Substitutions in a minibinder against a probable inosine/xanthosine triphosphatase

The starting design is a 93-residue minibinder that sets an N-terminal loop and two helices against its target, a probable inosine/xanthosine triphosphatase from bacteria. All structures and binding effects here are computed, not measured.

Target sequence: MNKKIIVASKNPVKINASLEGMQKILPNEQFEVIGVDVPSGVSDQPMTSKETWQGALNRAMNAKSEIPEAEYWVGMEGGIDKDEDGKMYAFAWMCVIDQNDAIGKGQTGVFYLPSKVQQLVEEGIELGYANDQVFNENGSKRKGGAVGSLTFGALGRTEYYVQALVLAMIPLVNPNLYPKE

Starting design: GDDDLSDYDFTEEERADFDRVSERLMAIHSRFVKDPRATVDEVDAAIDELDALIEAVLTGEQRRYMARAARRIRRFLKQLARERRAERARRGQ

A model of the two together, with the target as the first chain:
Amino acid sequence: MNKKIIVASKNPVKINASLEGMQKILPNEQFEVIGVDVPSGVSDQPMTSKETWQGALNRAMNAKSEIPEAEYWVGMEGGIDKDEDGKMYAFAWMCVIDQNDAIGKGQTGVFYLPSKVQQLVEEGIELGYANDQVFNENGSKRKGGAVGSLTFGALGRTEYYVQALVLAMIPLVNPNLYPKE
Amino acid sequence: GDDDLSDYDFTEEERADFDRVSERLMAIHSRFVKDPRATVDEVDAAIDELDALIEAVLTGEQRRYMARAARRIRRFLKQLARERRAERARRGQ
Repeated sequence: MNKKIIVASKNPVKINASLEGMQKILPNEQFEVIGVDVPSGVSDQPMTSKETWQGALNRAMNAKSEIPEAEYWVGMEGGIDKDEDGKMYAFAWMCVIDQNDAIGKGQTGVFYLPSKVQQLVEEGIELGYANDQVFNENGSKRKGGAVGSLTFGALGRTEYYVQALVLAMIPLVNPNLYPKE
Repeated sequence: GDDDLSDYDFTEEERADFDRVSERLMAIHSRFVKDPRATVDEVDAAIDELDALIEAVLTGEQRRYMARAARRIRRFLKQLARERRAERARRGQ
């Protein structure tokens, strides 16, 4: 029997990253992945790590409400925050809920935004769109979102999400080390 | 955020349509960021016209993306206009 993973997005990159990450951490299982479109309950551009995590959590919980007959529910939310010098950096939070309502939490690595991208975000432009505008102004076409374009393809979006998903699974595959309270 | 359009495939015609609408939205954004006396009503009128263009020209993921972008920009520009009006009232005394 294939175990069901419900991903709170219809974005093919997020669906593929969920499958790949789950296959890495649980290599003896077979999975079926189903994407659903559910709300985040937060801003479409989270501006703090706390808001970004809440978005990921809300998506996972809403996916569970939508399709309660599954083994895992995955919420992914991209967001930004500022360091103590006021410099913006980007990341994504991953939330995985299992059948026991245990919650796994993992984050991608962070990367800092170009100052022009930060300026547009501060002027109300969403990060992905802001990044596209800056790259178009410099004569470059987009190649796999901000992380893909800024690394010249060295780190793709799927690979970027897979690591965070695997990290989120740590307590779910080690329940004796992470007791539910 | 949720979706990144780079994760989807589009035809050349779809990309051209998206770019045309995107250029219009960014022109609206630039206009009102640079206009310290812009009003909420002027912002709403400009974005309403853009929303009609979005519905007429774009479909699918592109339409949803641009509609969200326009809604976010509308909220920002209206708040900016309100803040600037309040600042002028405070300084005009």

In the binder's acidic loop, D2 forms salt bridges with target K14 and R59, D4 and D7 pair with target R157, and Y8 rests on target P12. Binder S22, L25 and M26 in helix 1 join Y65, M66 and A69 in helix 3 around target Y129. Binder H29, R72, I73 and F76 cover the target stretch from E123 to E126. Each mutant is made from and compared with the working design, initially this starting sequence.

D7Y+Y65I is predicted to bind much worse. Loop residue D7 loses the charge that pairs with target R157, and Y65 loses the hydroxyl that bonds to the backbone of target Y129. The mutant cannot be placed reliably, so either loss is only a possible cause.

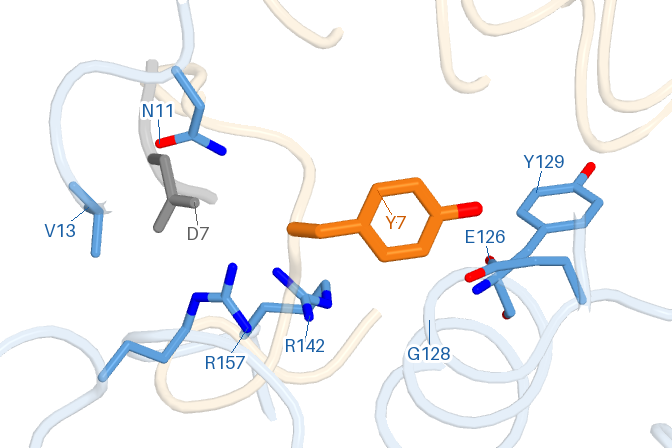
D7Y overlaid on the earlier pose near target N11, V13 and R157, with the old side chain gray, the new one orange and target residues blue. Here and below, any dashes link polar atoms that lie close in one sampled model; a bond that most other predictions lack is treated as absent in the text.

For I73F+F76H, in helix 3, predicted affinity is much lower. F73 keeps the contact with target I125 and adds G124, while H76 hydrogen-bonds to the backbone of target E122 and E123. However, binder M26 leaves target I125 and binder A69 leaves target Y129, so disturbed packing may outweigh the new bonds.

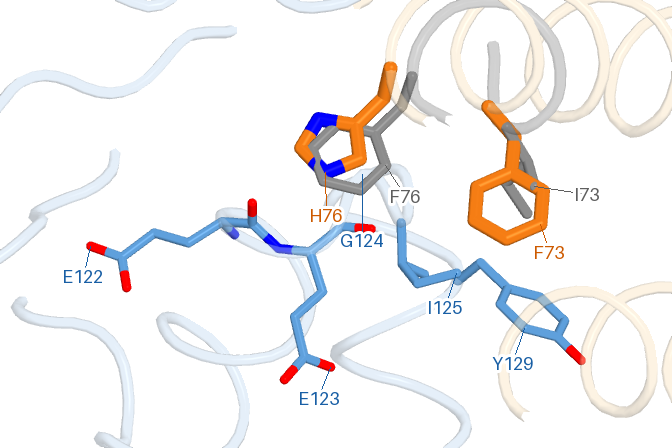
I73F and F76H beside target E122, E123, G124 and I125.

Y8W+F76E has a strongly negative predicted effect. It enlarges the loop ring lying on target P12 and puts an acid where F76 meets target E123. Crowding and charge repulsion are plausible, but there is no dependable pose to check them against.

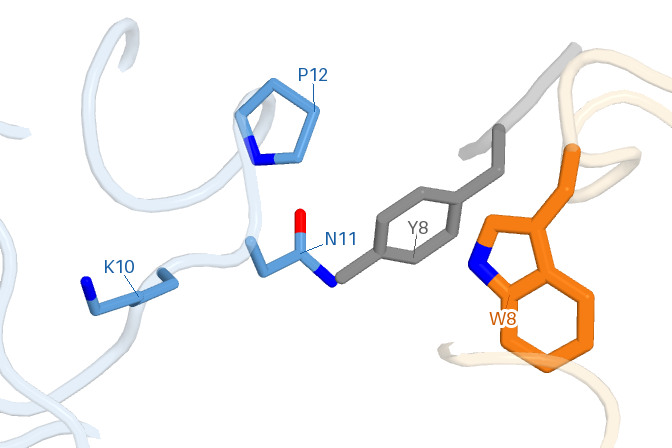
Y8W overlaid on the earlier pose near target K10, N11 and P12.

A69I+F76Y is predicted to bind better and becomes the working design. In helix 3, the larger I69 reaches target E126 as well as Y129, while Y76 keeps a ring against target E123 and G124. Binder F18 also meets target Y129. Fuller packing around that tyrosine may explain the gain, though neither substitution is tested alone.

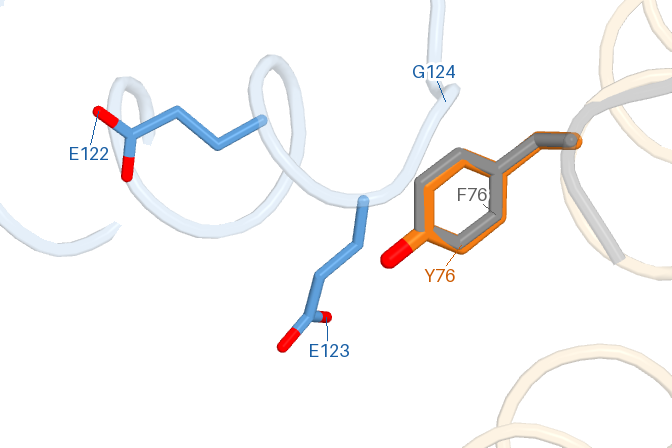
F76Y beside target E122, E123 and G124.

With Y65R+R72K, predicted binding is greatly reduced. R65 gives up target Y129 for target D44 and E126, and K72 only grazes target G124, where the arginine also reaches target S43, Q45 and E126. The pose shifts and loop contacts fall away, suggesting that new salt bridges do not replace the original fit.

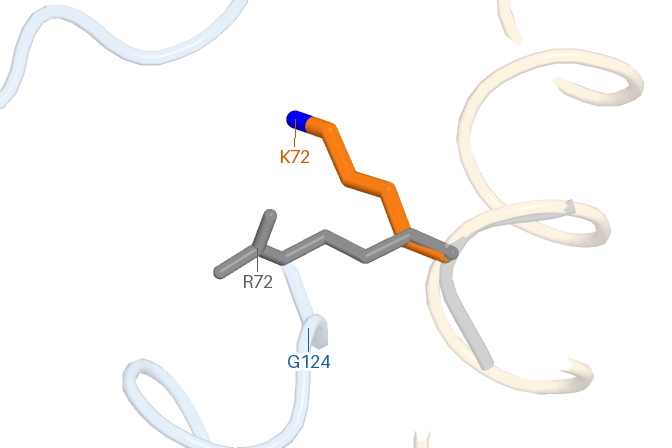
R72K near target G124, with the old binder overlaid on the new pose.

R72V+Y76L is predicted to be very harmful. L76 still lies against target E123 and G124, but the short, nonpolar V72 loses the hydrogen bond to target S43 and nearly all the arginine's packing. Binder H29 also loses its bond to target E123, so the cost may extend to helix 1.

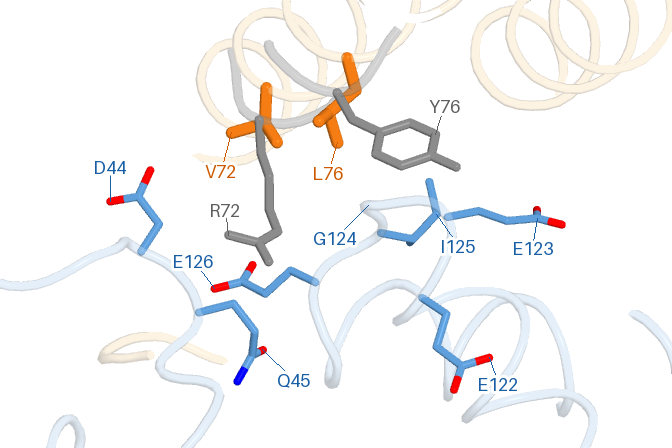
R72V and Y76L with target Q45, E123, G124 and E126.

Predicted affinity is higher for D4N+F32Y, and both substitutions are carried forward. N4 only brushes target R157, against which the aspartate packs, and neither ring at binder position 32 has a lasting target contact. The direct contacts do not explain the gain. Loop rearrangement might, as the binder D2 backbone now bonds to target R157 and binder D3 pairs with target K14.

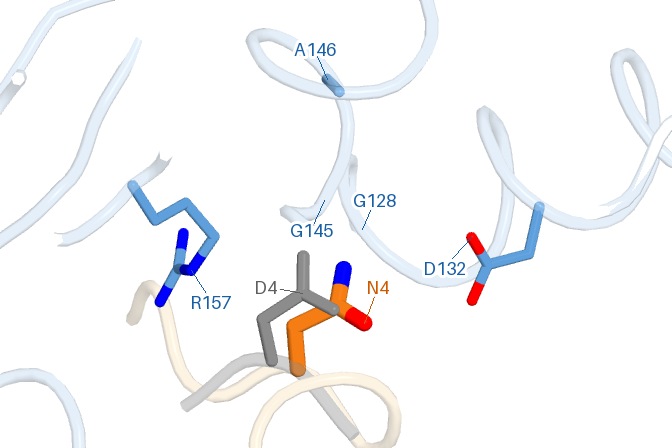
D4N near target G128, D132, G145 and R157.

R68Y+Y76I is predicted to bind far worse. In helix 3, Y68 stays against target D44 and E126 but cannot keep the salt bridge to the latter. I76 retains target G124 and loses E123. Both the missing charge and the reduced coverage could contribute.

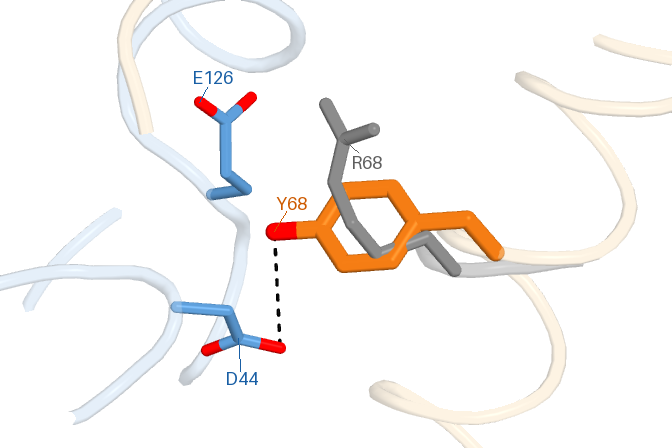
R68Y beside target D44 and E126.

The predicted effect of S22A+R72H is strongly negative. A22 lacks the hydroxyl that ties helix 1 to target Y129 and Q133. H72 still packs against the target, but without the arginine's hydrogen bonds to target S43 and G124. These polar losses may outweigh the contacts gained elsewhere.

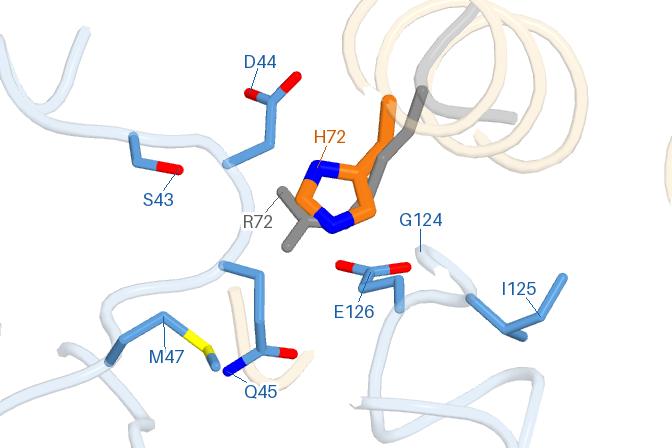
R72H among target S43, Q45, G124 and E126.

D2S+Y8R lowers predicted affinity. In the loop, S2 trades contacts with target G78, R157 and Y161 for a backbone bond to target D44. R8 finds no stable partner, whereas the tyrosine covers target P12. The loop appears less well anchored.

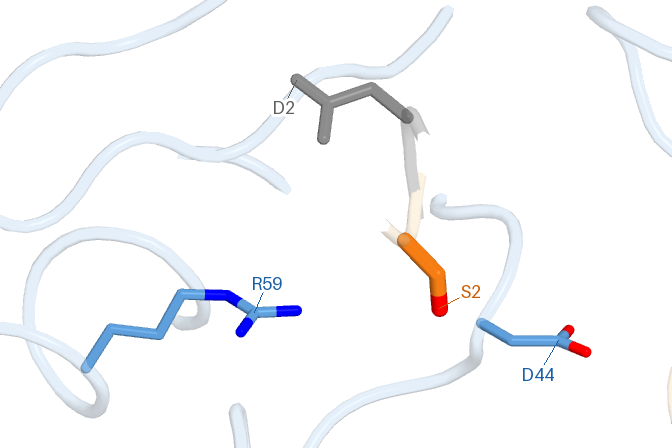
D2S near target D44 and R59, with the old binder overlaid on the new pose.

D7N+M26F sharply reduces predicted binding. F26 extends the helix 1 contact to target L120, but neutral N7 keeps only a hydrogen bond to target R157, losing the salt bridge and the contacts with target N11 and V13. Binder D3, S6 and Y8 lose contacts too, suggesting that the loop loosens.

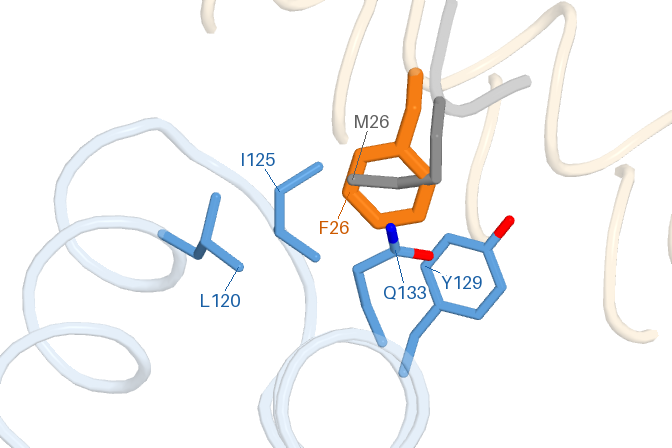
M26F among target L120, I125, Y129 and Q133.

S6N+Y76P is predicted to bind worse. N6 bonds to target D132 in place of the target G145 backbone, and P76 scarcely reaches target E123 and G124. Proline may also distort helix 3, since it lacks a backbone NH.

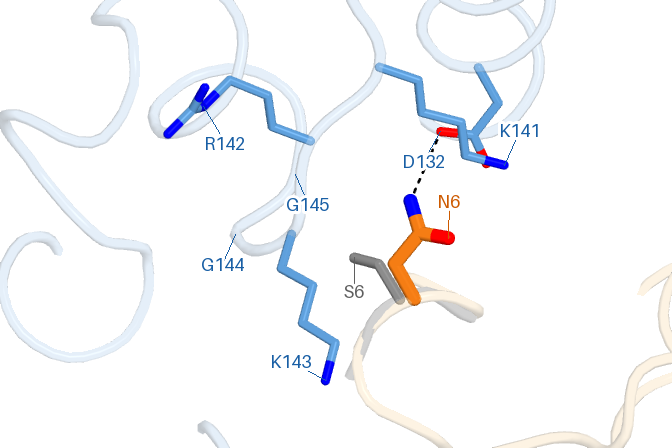
S6N near target D132, K143 and G145.

For M66Q+I69L, predicted affinity is far lower. Q66 adds a hydrogen bond to target Y129, and L69 touches the same residues as the isoleucine. Nearby, binder S22 loses its bond to target Q133, and binder Y65 its bond to target Y129. This cluster may depend on exact side-chain shape.

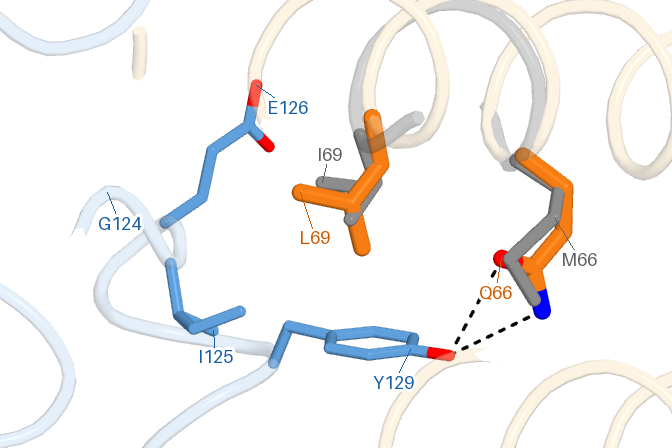
M66Q and I69L beside target E126 and Y129.

I73T+R75S has a negative predicted effect. The smaller, polar T73 hardly meets target I125, and binder M26 also leaves that residue. R75 only skims target D44 before its replacement, so lost hydrophobic packing seems the likelier cause, although the pair does not isolate it.

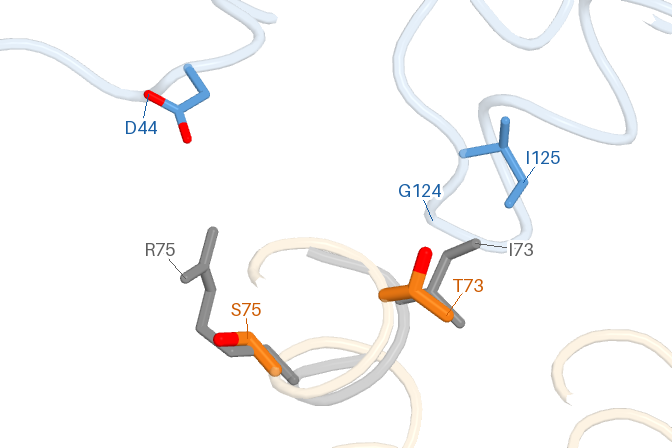
I73T and R75S near target D44, G124 and I125.

D7N+M66Q is predicted to be harmful. Q66 again bonds to target Y129, while N7 has only glancing contact with target N11, V13 and R157. The drop is smaller than for D7N+M26F or M66Q+I69L, which hints that M26F and I69L carry costs of their own if the effects add.

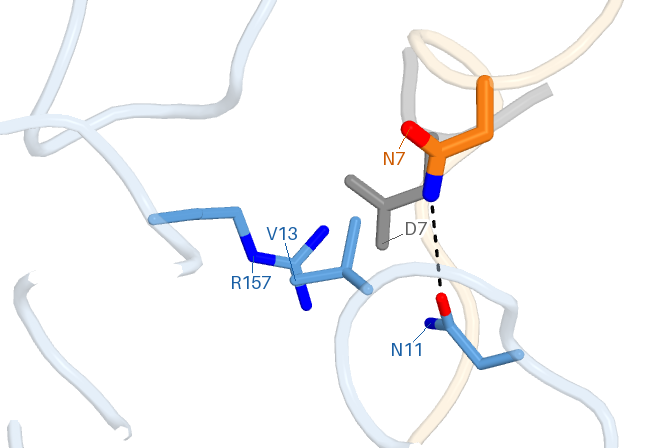
D7N near target N11, V13 and R157.

With A67R+R72N, predicted binding is improved, and this mutant becomes the working design. R67 has no persistent target contact. N72 gives up target S43, Q45 and G124 to pack against and hydrogen-bond with target D44, which also gains a salt bridge from binder R71. Lysine, valine and histidine at position 72 make no such hydrogen bond, so it may compensate for losing the arginine. An indirect contribution from R67 remains possible.

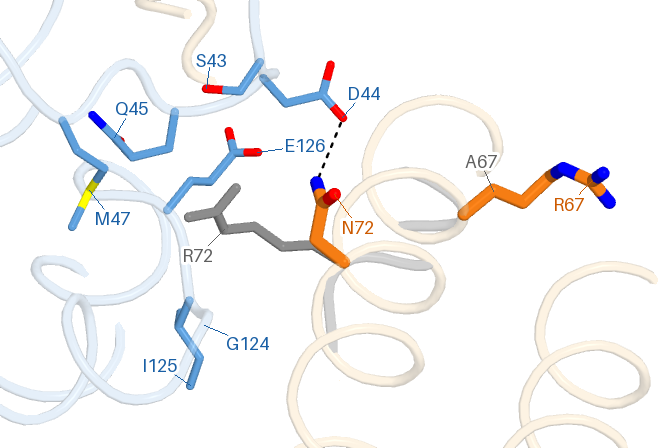
A67R and R72N with target S43, D44, Q45 and G124.

S6L+Y65F leaves predicted binding essentially unchanged and is not kept. L6 exchanges hydrogen bonds to the target G144 and G145 backbone for packing against target D132. F65 loses its hydrogen bond but stays on target Y129. Given the mutants with isoleucine or arginine here, the ring may matter more than the hydroxyl.

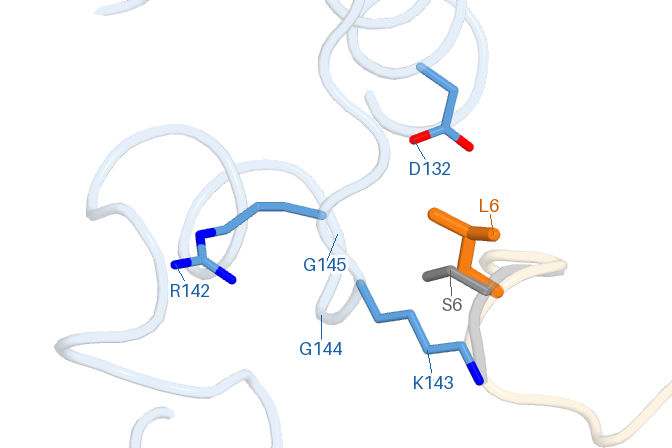
S6L near target D132, K143, G144 and G145.

D3S+I69Y is predicted to bind much worse. S3 bonds to target E126 in place of target N11 and K14, and binder D2 loses its bonds to target R157 and Y161. Y69 keeps target Y129 but moves from target E126 to I125. A displaced loop, an oversized ring or both could be responsible.

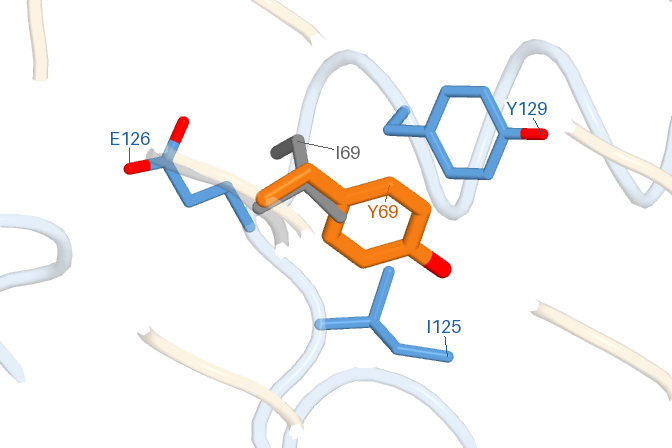
I69Y beside target I125, E126 and Y129.

The best design overall carries D4N+F32Y+A67R+A69I+R72N+F76Y. It is predicted to bind far better than the start, and its interface is modelled with confidence.

Final design: GDDNLSDYDFTEEERADFDRVSERLMAIHSRYVKDPRATVDEVDAAIDELDALIEAVLTGEQRRYMRRIARNIRRYLKQLARERRAERARRGQ

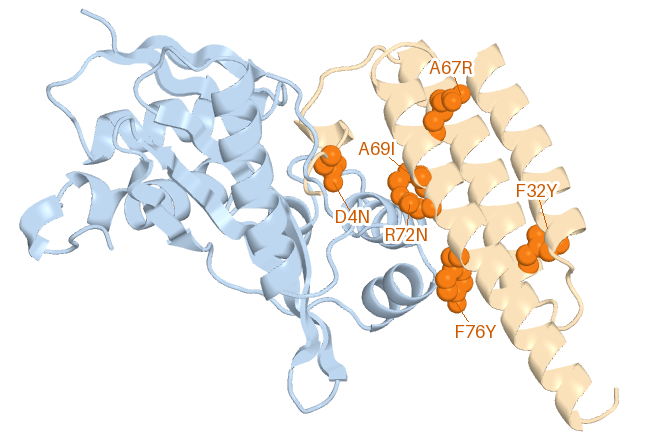
The final complex, with the target pale blue, the binder pale orange and side chains that differ from the start as orange spheres.

The predictions favor a binder that packs closely around target Y129 and I125, although paired substitutions leave each position's role an inference. On the binder, that means hydrophobic F18, L25, M26 and M66, isoleucines at 69 and 73, a small hydrogen-bonding residue at 22 and an aromatic ring at 65. Binder H29 and Y76 cover target E123, while R68, R71 and N72 supply positive charge and hydrogen bonding for target E126 and D44.

In the binder loop, the predictions favor acids at 2, 3 and 7, facing target K14 and R157, and tyrosine at 8 against target P12. Position 4 needs no charge, and position 6 appears to tolerate leucine. The predictions argue against neutralizing the three anchoring acids, placing aromatic rings at 26, 69 or 73, making 66 or 73 polar, or replacing the ring at 76 with an aliphatic residue, an acid or proline. They also disfavor gaining a hydrogen bond at the price of the surrounding fit.